The target is SarZ, a helix-turn-helix transcriptional regulator from Bacillota, possibly a single domain of it: MNSYETVNNILVRLFKDILDIEERALITSEYKDISVNDMHIMEAIGIQESKNMSTVAKTMSVTVGTLTIAINHLVKKGYIERTRSEEDRRVVLVSLQKKEKKLIFIIKSFMRRWSWQCLTA

The starting binder is an antibody Fv: VH: QVQLRESGPGLVKPSQTLSLTCTVSGDSVSNEDNFWNWIRQRPGRGLEWIGYILADGTTFYNPSLRSRIAISLETAKNQLSLRLSSVSAADTAIYYCARNRYDPYSPYGLLPMAFWGQGTLVTVSS VL: DIQMTQSPSSLSASVGDRVTITCRASHNINGGLNWYQQKPGKAPKLLIYAASNLQSGVPSRFSGSGSRTDFTLTISSLQPEDFAAYYCQQDSSEPFTFGQGTRLEIK

This is the structural model for those sequences.
């Protein structure tokens, strides 16, 4: 096994560990109705400003149809809102509901602790 | 137990509109997680994706056919439909409907087209 | 639009052979690649999804590998019933696109 293959194996393990930590954080939080994929969508939207669907889909590397369904679920759950752009009303924007910005900070805090655990192993 | 079955006229004259129906059993066309696709295969050619519709009415069409396609749902009959306008001999093909799904636990949120109808031949001829 | 190119377009092989079919995407599709088998007069049948996952009910002699742009379908020990056309298909972005197909003939 060459060093390139060793680095790839480590990265795959790290990615799996990150997903497990994110799932555990969701299970132990007040946001138990949120999947890991839901959390990643909300992270891609972010807390600063609203974004159009194509920007979020590109960030997530998913189909627009997949994102449409996922956003429909999150709007129904009260985590995301849709609005129309004031500059072009044909453009639909998505943004986080203010209460849901707390979930993003909880997930990022959990990820910081995981990074510390990896450094001390 | 999900089953899909295409139906339609079999023969369509040039310049007319091809209309097909896909009847679904074992699942609902109103299920918000489903993608309802149409695919065709022209004689001696490979598979060509036509487009899909979601339960909320959102559609995506293949750009090569976009101006001539309309896909819709008939929820009362648990059916989806395809209309392809201004047909020519080049539209002679076997037409399939197929379902894939959103799954928040899968990579990138999308499961593949695992359920297909058996296909229906449409011939465009005078 | 993402173009999918399969290689080879056709091949002949004997029962028991190891067969490899490749699929190349014009753009990075991550792991959004599916493989289908189609027998004459039949609808396509899903074999592999998300590059490497075996669909339920598909024999374990089928496997998939690859990521980003280069993907491979392998049949480890070819059986007489594996005579068919094979298609890769990307579902990373709309429009969904298929490779042109590979016809596998059994000698």
């Amino acid at each position: 096994m060459n060093s390139y293959e060793t680095v790839n194996n480590i990265l795959v393990r790290l990615f799996k560990d990150i997903l497990d930590i994110e799932e555990r954080a969701l299970i132990t939080s007040e946001y138990k109705d949120i999947s890991v994929n839901d959390m990643h969508i909300m992270e891609a939207i972010g807390i600063q400003e609203s974004k159009n669907m194509s920007t979020v889909a590109k960030t997530m590397s998913v189909t627009v149809g997949t994102l449409t369904i996922a956003i429909n679920h999150l709007v129904k759950k009260g985590y995301i809102e849709r609005t129309r752009s004031e500059e072009d009303r044909r453009v639909v924007l998505v943004s986080l509901q203010k209460k849901e910005k707390k979930l993003i900070f909880i997930i990022k805090s959990f990820m910081r602790r995981w990074s510390w655990q990896c450094l001390t192993a | 137990q999900v089953q899909l079955r295409e139906s339609g006229p079999g023969l369509v004259k040039p310049s007319q509109t091809l209309s097909l129906t896909c009847t679904v059993s074992g699942d609902s066309v109103s299920n918000e997680d489903n993608f309802w696709n149409w695919i065709r295969q022209r004689p001696g050619r490979g598979l060509e994706w036509i487009g899909y519709i979601l339960a909320d009415g959102t559609t995506f069409y293949n750009p090569s056919l976009r101006s001539r396609i309309a896909i819709s749902l008939e929820t009362a009959k648990n059916q989806l439909s395809l209309r392809l306008s201004s047909v020519s001999a080049a539209d002679t093909a076997i037409y399939y409907c197929a379902r894939n799904r959103y799954d928040p636990y899968s990579p990138y949120g999308l499961l593949p087209m695992a359920f297909w109808g058996q296909g229906t031949l449409v011939t465009v001829s005078s | 639009d993402i173009q999918m190119t399969q290689s080879p377009s056709s091949l002949s092989a004997s029962v028991g052979d190891r067969v490899t079919i490749t699929c190349r995407a014009s753009h990075n599709i991550n792991g959004g690649l599916n493989w289908y088998q189609q027998k004459p007069g039949k609808a396509p049948k899903l074999l592999i999804y998300a590059a490497s996952n075996l669909q339920s009910g598909v024999p374990s002699r089928f496997s998939g590998s690859g990521s980003r742009t280069d993907f491979t379908l392998t049949i480890s020990s070819l059986q007489p019933e594996d005579f068919a056309a094979y298609y890769c298909q990307q579902d990373s972005s709309e429009p969904f696109t298929f490779g042109q197909g590979t016809r596998l003939e059994i000698k």

The site centers on the target's helical stretch from Val64 to Lys77, with the preceding loop and a patch around Ser35 and Asn37. Binder residues carry H: or L: for the heavy or light chain and are numbered sequentially along each, while target residues have no prefix. Every structure here, and every gain, loss or tie, is computed rather than measured.

What does H:Y108R do in round 1? H:Tyr108, in CDR-H3, only grazes Ser61, Val62 and Thr66.

Prediction: The variant scores above the start and becomes the parent sequence. Arginine itself makes little contact, but the backbones of H:Pro104 and H:Ser106 gain hydrogen bonds to Asn37, while H:Leu54 leaves Gly65. The benefit may come indirectly, from how the loop settles.

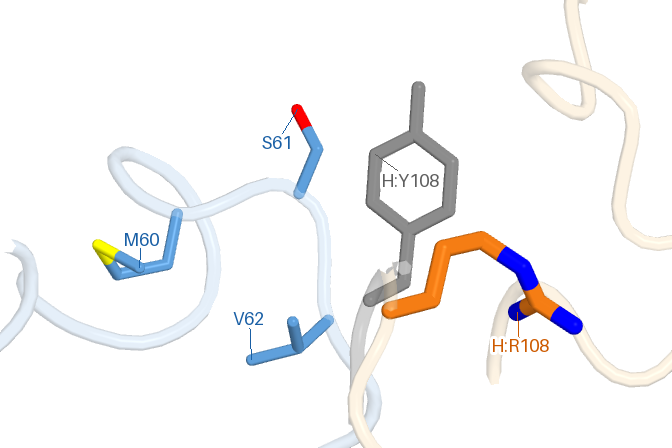
H:Y108R near Met60, Ser61 and Val62, with the old side chain gray, the new one orange and target residues blue. In every panel, a dashed line is a polar contact in that particular model; only those that persist from model to model count as bonds in the text.

Round 2 brings H:Y52W. In CDR-H2, H:Tyr52 hydrogen-bonds to the Gly65 backbone, so how does a larger ring fare?

Prediction: Binding is less likely, by the model, and the mutation is dropped. Tryptophan rests against Gly65 without the hydrogen bond, and H:Glu32 loses its contact with His73. The added packing apparently fails to repay those losses in this background.

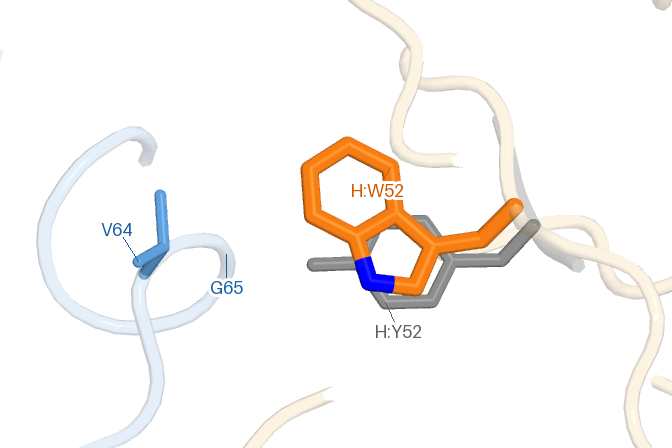
H:Y52W beside Val64 and Gly65.

What follows from H:E32D + H:D33V + H:D56K in round 3? In CDR-H1, H:Glu32 and H:Asp33 hydrogen-bond to His73, and the glutamate also forms a salt bridge with Lys76. H:Asp56 hydrogen-bonds to Asn72.

Prediction: This scores far below the parent sequence, with no reliable placement on the target. Shortening one acid, removing another and reversing the charge of a third plausibly ruins the match to this basic patch, though no single mutation can be blamed.

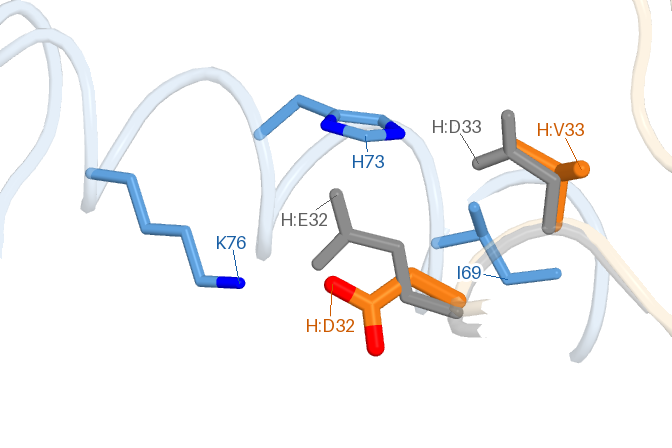
H:E32D + H:D33V, laid onto the earlier pose, with Ile69, His73 and Lys76.

H:Pro107 only brushes Asn37. What happens with H:P107E in round 4?

Prediction: The variant is far less likely to bind, by the model, and finds no dependable pose. So faint a contact does not explain it. Glutamate may disturb the loop or bring negative charge where it is unwelcome.

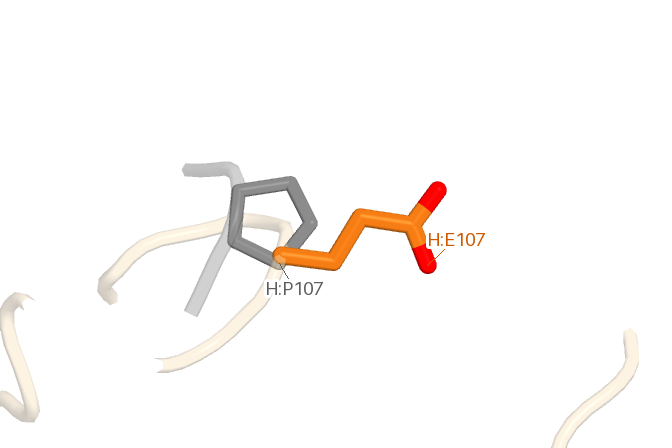
H:P107E, laid onto the earlier pose, with no target residue near enough to draw.

How does L:E94Y turn out in round 5? L:Glu94, in CDR-L3, lies against Thr63 and Val64 and hydrogen-bonds to the backbone of Val64 and Gly65.

Prediction: It falls far below the parent sequence, and the pose becomes uncertain. A carboxylate suits the exposed backbone NH groups at the start of a helix. Tyrosine probably gives up that fit while adding too much bulk.

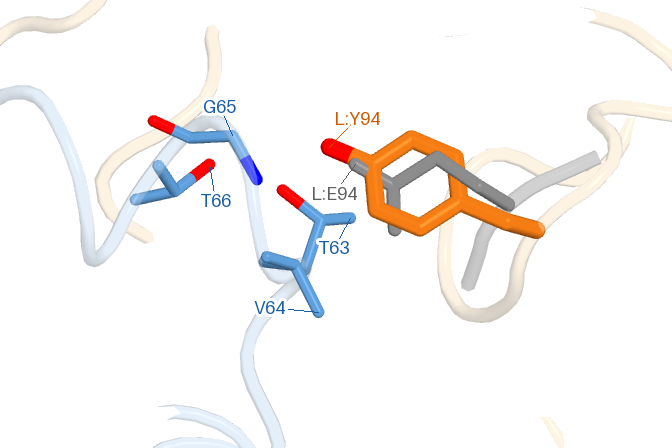
L:E94Y, laid onto the earlier pose, with Thr63, Val64, Gly65 and Thr66.

What about H:Y52W + H:P107R + L:F96L in round 6? H:Tyr52 bonds to the Gly65 backbone, H:Pro107 skims Asn37, and L:Phe96 skims Thr63.

Prediction: The trio is more likely to bind, by the model, and becomes the parent sequence. H:Trp52 packs against both Thr63 and Gly65, while the other new residues stay marginal. H:Arg108 and L:Ser92 gain hydrogen bonds to the Ser61 backbone, although the loop's backbone bonds to Asn37 and the H:Glu32 bond to His73 disappear. Since tryptophan alone lost ground, its companions seem to matter, perhaps by letting the binder sit differently.

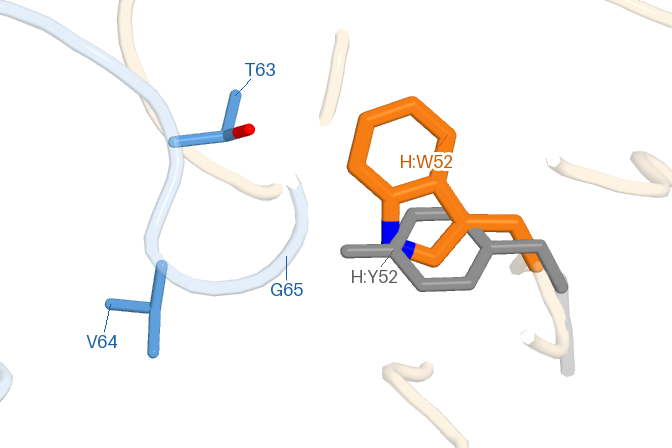
H:Y52W against Thr63, Val64 and Gly65.

H:Tyr105 rests on Ser35. Where does H:Y105H leave the design in round 7?

Prediction: It scores level with the parent sequence, which stays. The smaller histidine hardly reaches Ser35, suggesting that this packing contributes little.

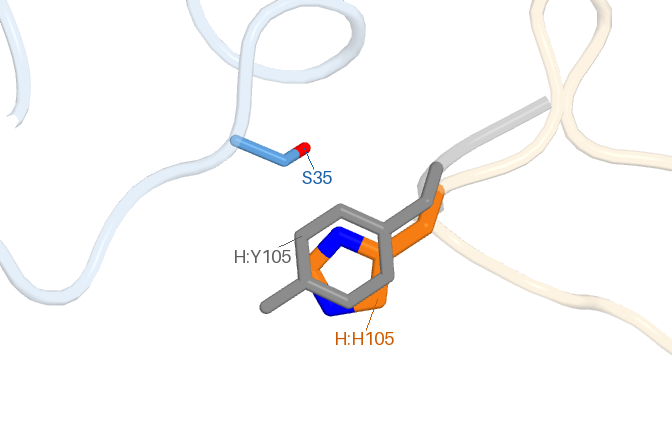
H:Y105H next to Ser35.

In round 8, what is the effect of H:D56Q, at the aspartate that hydrogen-bonds to Asn72?

Prediction: There is no clear change, and aspartate is kept. Glutamine merely grazes Thr68 and Asn72, so both the bond and the negative charge appear dispensable.

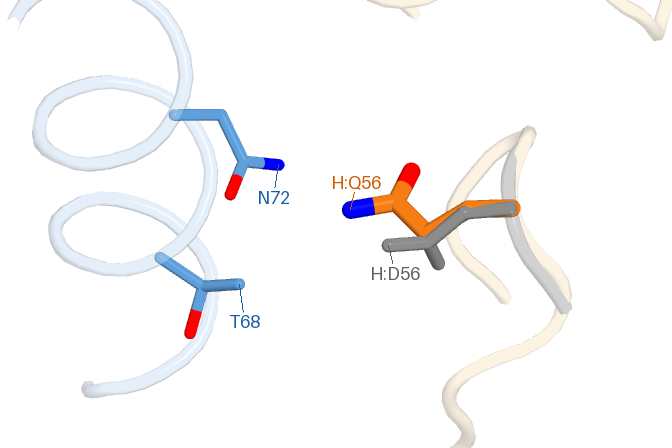
H:D56Q near Thr68 and Asn72.

How does round 9 go, with H:W52N + H:G109L + L:E94H? H:Trp52 covers Thr63 and Gly65, H:Gly109 lies lightly by Asn37 and Thr66, and L:Glu94 contacts Thr63 and the start of the helix.

Prediction: The result is about even, and nothing is carried forward. H:Asn52 has no lasting contact, L:His94 keeps only the Thr63 packing, and H:Tyr102 leaves Thr66. Meanwhile H:Leu109 packs against Asn37, and the loop's backbone bonds to that residue return. Gains there may offset losses elsewhere, so L:Glu94 is replaceable in at least this combination.

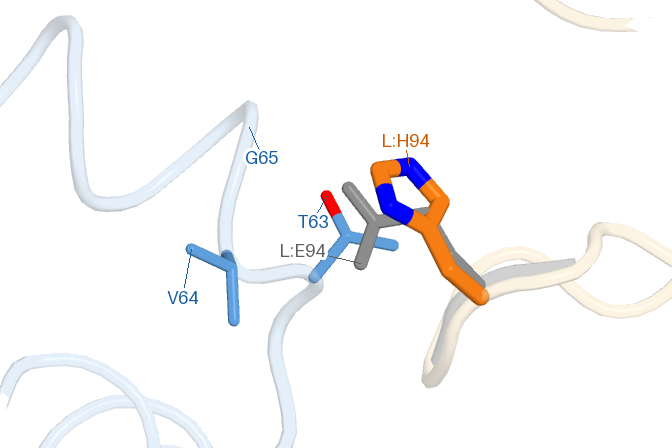
L:E94H with Thr63, Val64 and Gly65.

H:Arg108 now hydrogen-bonds to the Ser61 backbone. What does the reversal H:R108Y do in round 10?

Prediction: The two score alike, and arginine remains. Tyrosine only brushes Asn37, Val62 and Thr66, and H:Asp56 loses its bond to Asn72. Arginine's earlier advantage seems to depend on the surrounding sequence.

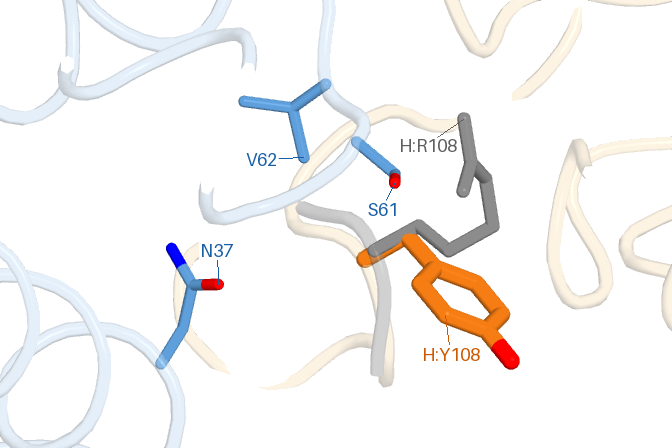
H:R108Y near Asn37, Ser61 and Val62.

What comes of H:F35I + H:P104E + H:Y105H in round 11? H:Phe35 packs against Gly65, Thr66 and Ile69. H:Pro104 bonds to Ser35 through its backbone, and H:Tyr105 leans on the same serine.

Prediction: This set scores above the parent sequence and replaces it. H:Glu104 keeps the backbone bond, packs on Ser35 and forms a salt bridge with Lys77, despite the nearby negative charge of Asp38. H:Ile35 retains only Ile69, and H:His105 makes scant contact. Elsewhere H:Leu110 meets Thr66, H:Tyr102 bonds to Asn37 and L:Ser92 pairs with the Val62 backbone, while H:Asp56 releases Asn72. The salt bridge and repacking are both plausible causes, but neither is isolated.

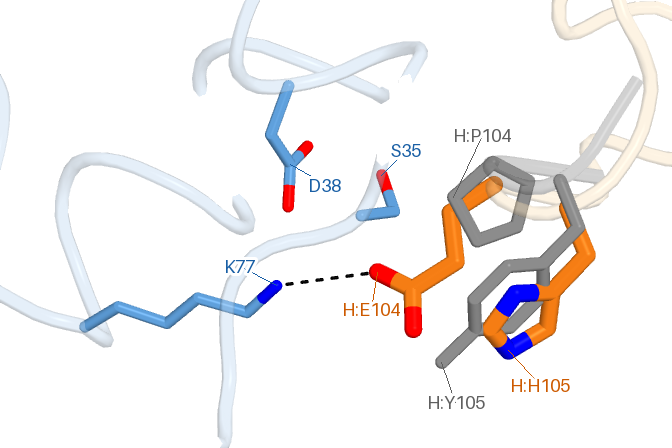
H:P104E + H:Y105H with Ser35, Asp38 and Lys77.

H:Tyr102 hydrogen-bonds to Asn37 and packs against Thr66, Ile69, Ala70 and His73. How does the small, polar substitution H:Y102N fare in round 12?

Prediction: By the model, it is less likely to bind, so tyrosine stays. Asparagine holds only Ile69, probably being too short to span the helix face and reach Asn37.

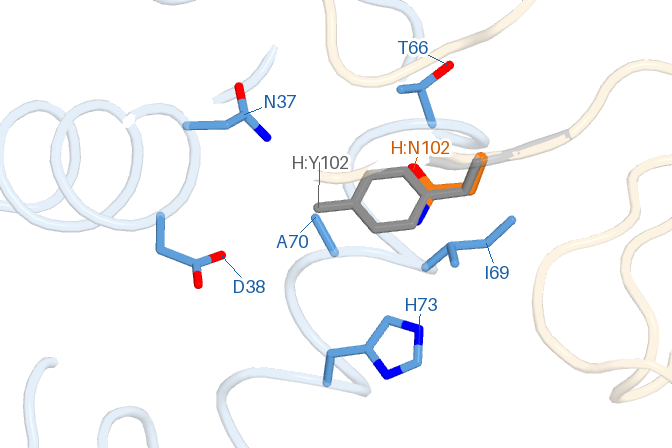
H:Y102N among Asn37, Asp38, Thr66, Ile69, Ala70 and His73.

And what of H:Y102I in round 13, a hydrophobic replacement for that same tyrosine between Asn37 and the helix?

Prediction: This also scores below the parent sequence and is set aside. Isoleucine keeps Thr66 and Ile69 but misses Ala70, His73 and Asn37. Together, the two variants suggest that the position benefits from a long ring with a polar tip.

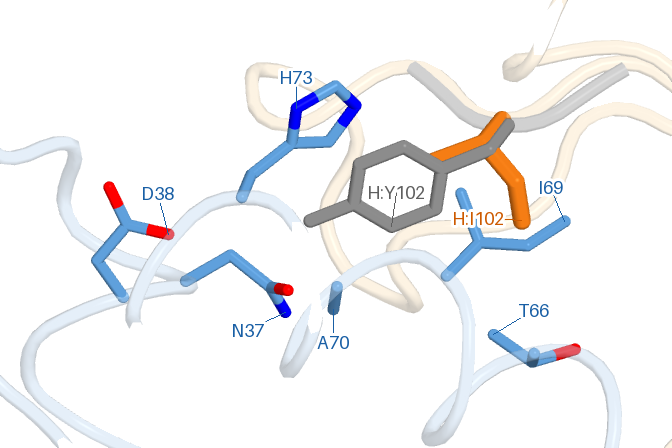
H:Y102I among Asn37, Asp38, Thr66, Ile69, Ala70 and His73.

What does round 14 show for H:S106K + H:R107L + L:S93T? H:Ser106 grazes Asn37, L:Ser93 grazes Thr63, and H:Arg107 sits close to the similarly charged Lys16.

Prediction: Binding is about as likely as before, by the model, and the parent sequence stands. Lysine and threonine remain peripheral, and leucine makes no stable contact. H:Arg108 gains packing on Val62 as L:Ser92 loses its bond there. Any repulsion from Lys16 appears minor, although other changes could mask it.

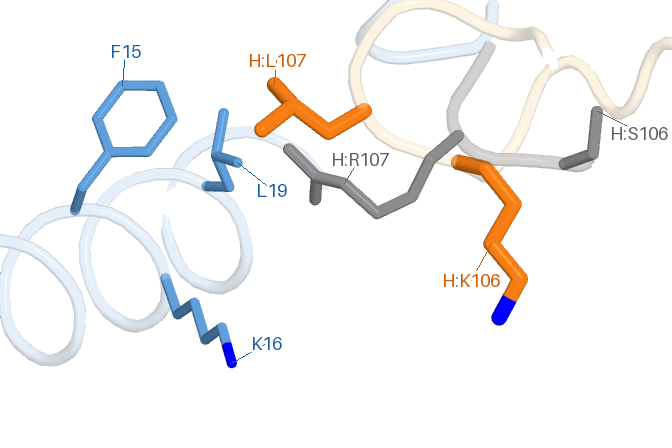
H:S106K + H:R107L with Phe15, Lys16 and Leu19.

What happens with H:W52Y + H:E104P + H:R107E in round 15? H:Trp52 packs on Thr63, H:Glu104 engages Ser35 and Lys77, and H:Arg107 neighbors Lys16.

Prediction: The variant scores far below the parent sequence, has no trustworthy pose and is discarded. Pairing an acid with Lys16 looks attractive, but glutamate here was also costly alone in round 4. That makes it a suspect, though losing the tryptophan and the salt bridge may contribute.

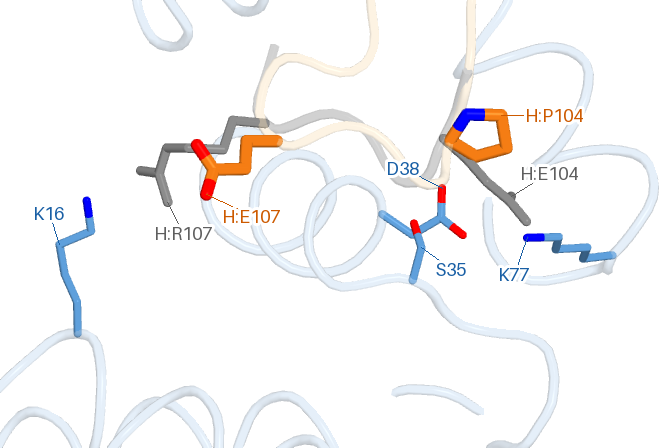
H:E104P + H:R107E, laid onto the earlier pose, with Lys16, Ser35, Asp38 and Lys77.

The best design comes from round 11 and carries H:F35I + H:Y52W + H:P104E + H:Y105H + H:P107R + H:Y108R + L:F96L. It scores far above the start, and its predicted interface is moderately confident.

Its sequence is: VH: QVQLRESGPGLVKPSQTLSLTCTVSGDSVSNEDNIWNWIRQRPGRGLEWIGWILADGTTFYNPSLRSRIAISLETAKNQLSLRLSSVSAADTAIYYCARNRYDEHSRRGLLPMAFWGQGTLVTVSS VL: DIQMTQSPSSLSASVGDRVTITCRASHNINGGLNWYQQKPGKAPKLLIYAASNLQSGVPSRFSGSGSRTDFTLTISSLQPEDFAAYYCQQDSSEPLTFGQGTRLEIK

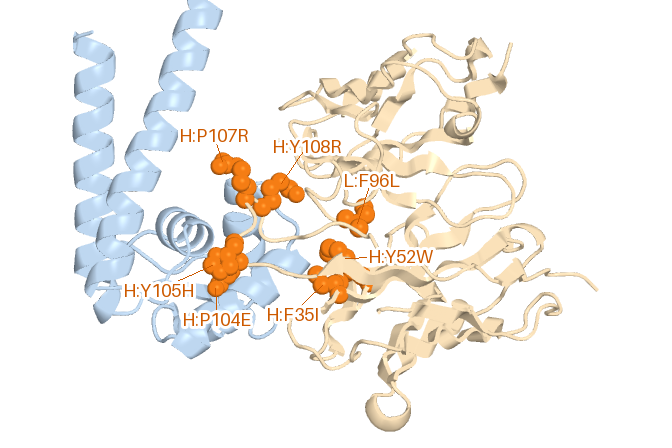
The whole final complex, with the target pale blue, the binder pale orange and side chains that differ from the start as orange spheres.

So what does this target want? The predictions favor tyrosine at H:102, spanning the helix face and reaching Asn37, with hydrophobic H:Ile35, H:Leu54, H:Phe60 and H:Leu110 lining the same helix. They favor acids at H:32 and H:104, facing Lys76 and Lys77, and at H:33, facing His73, though these were only tested in combinations. Near Ser61 to Gly65, the favored design binds the target's backbone in the model through L:Glu94, L:Ser92 and H:Arg108, with H:Trp52 useful only in suitable company. H:56 and H:105 tolerate modest changes. The predictions argue against smaller side chains at H:102, tyrosine at L:94, glutamate at H:107, and altering H:Glu32, H:Asp33 and H:Asp56 together as in round 3.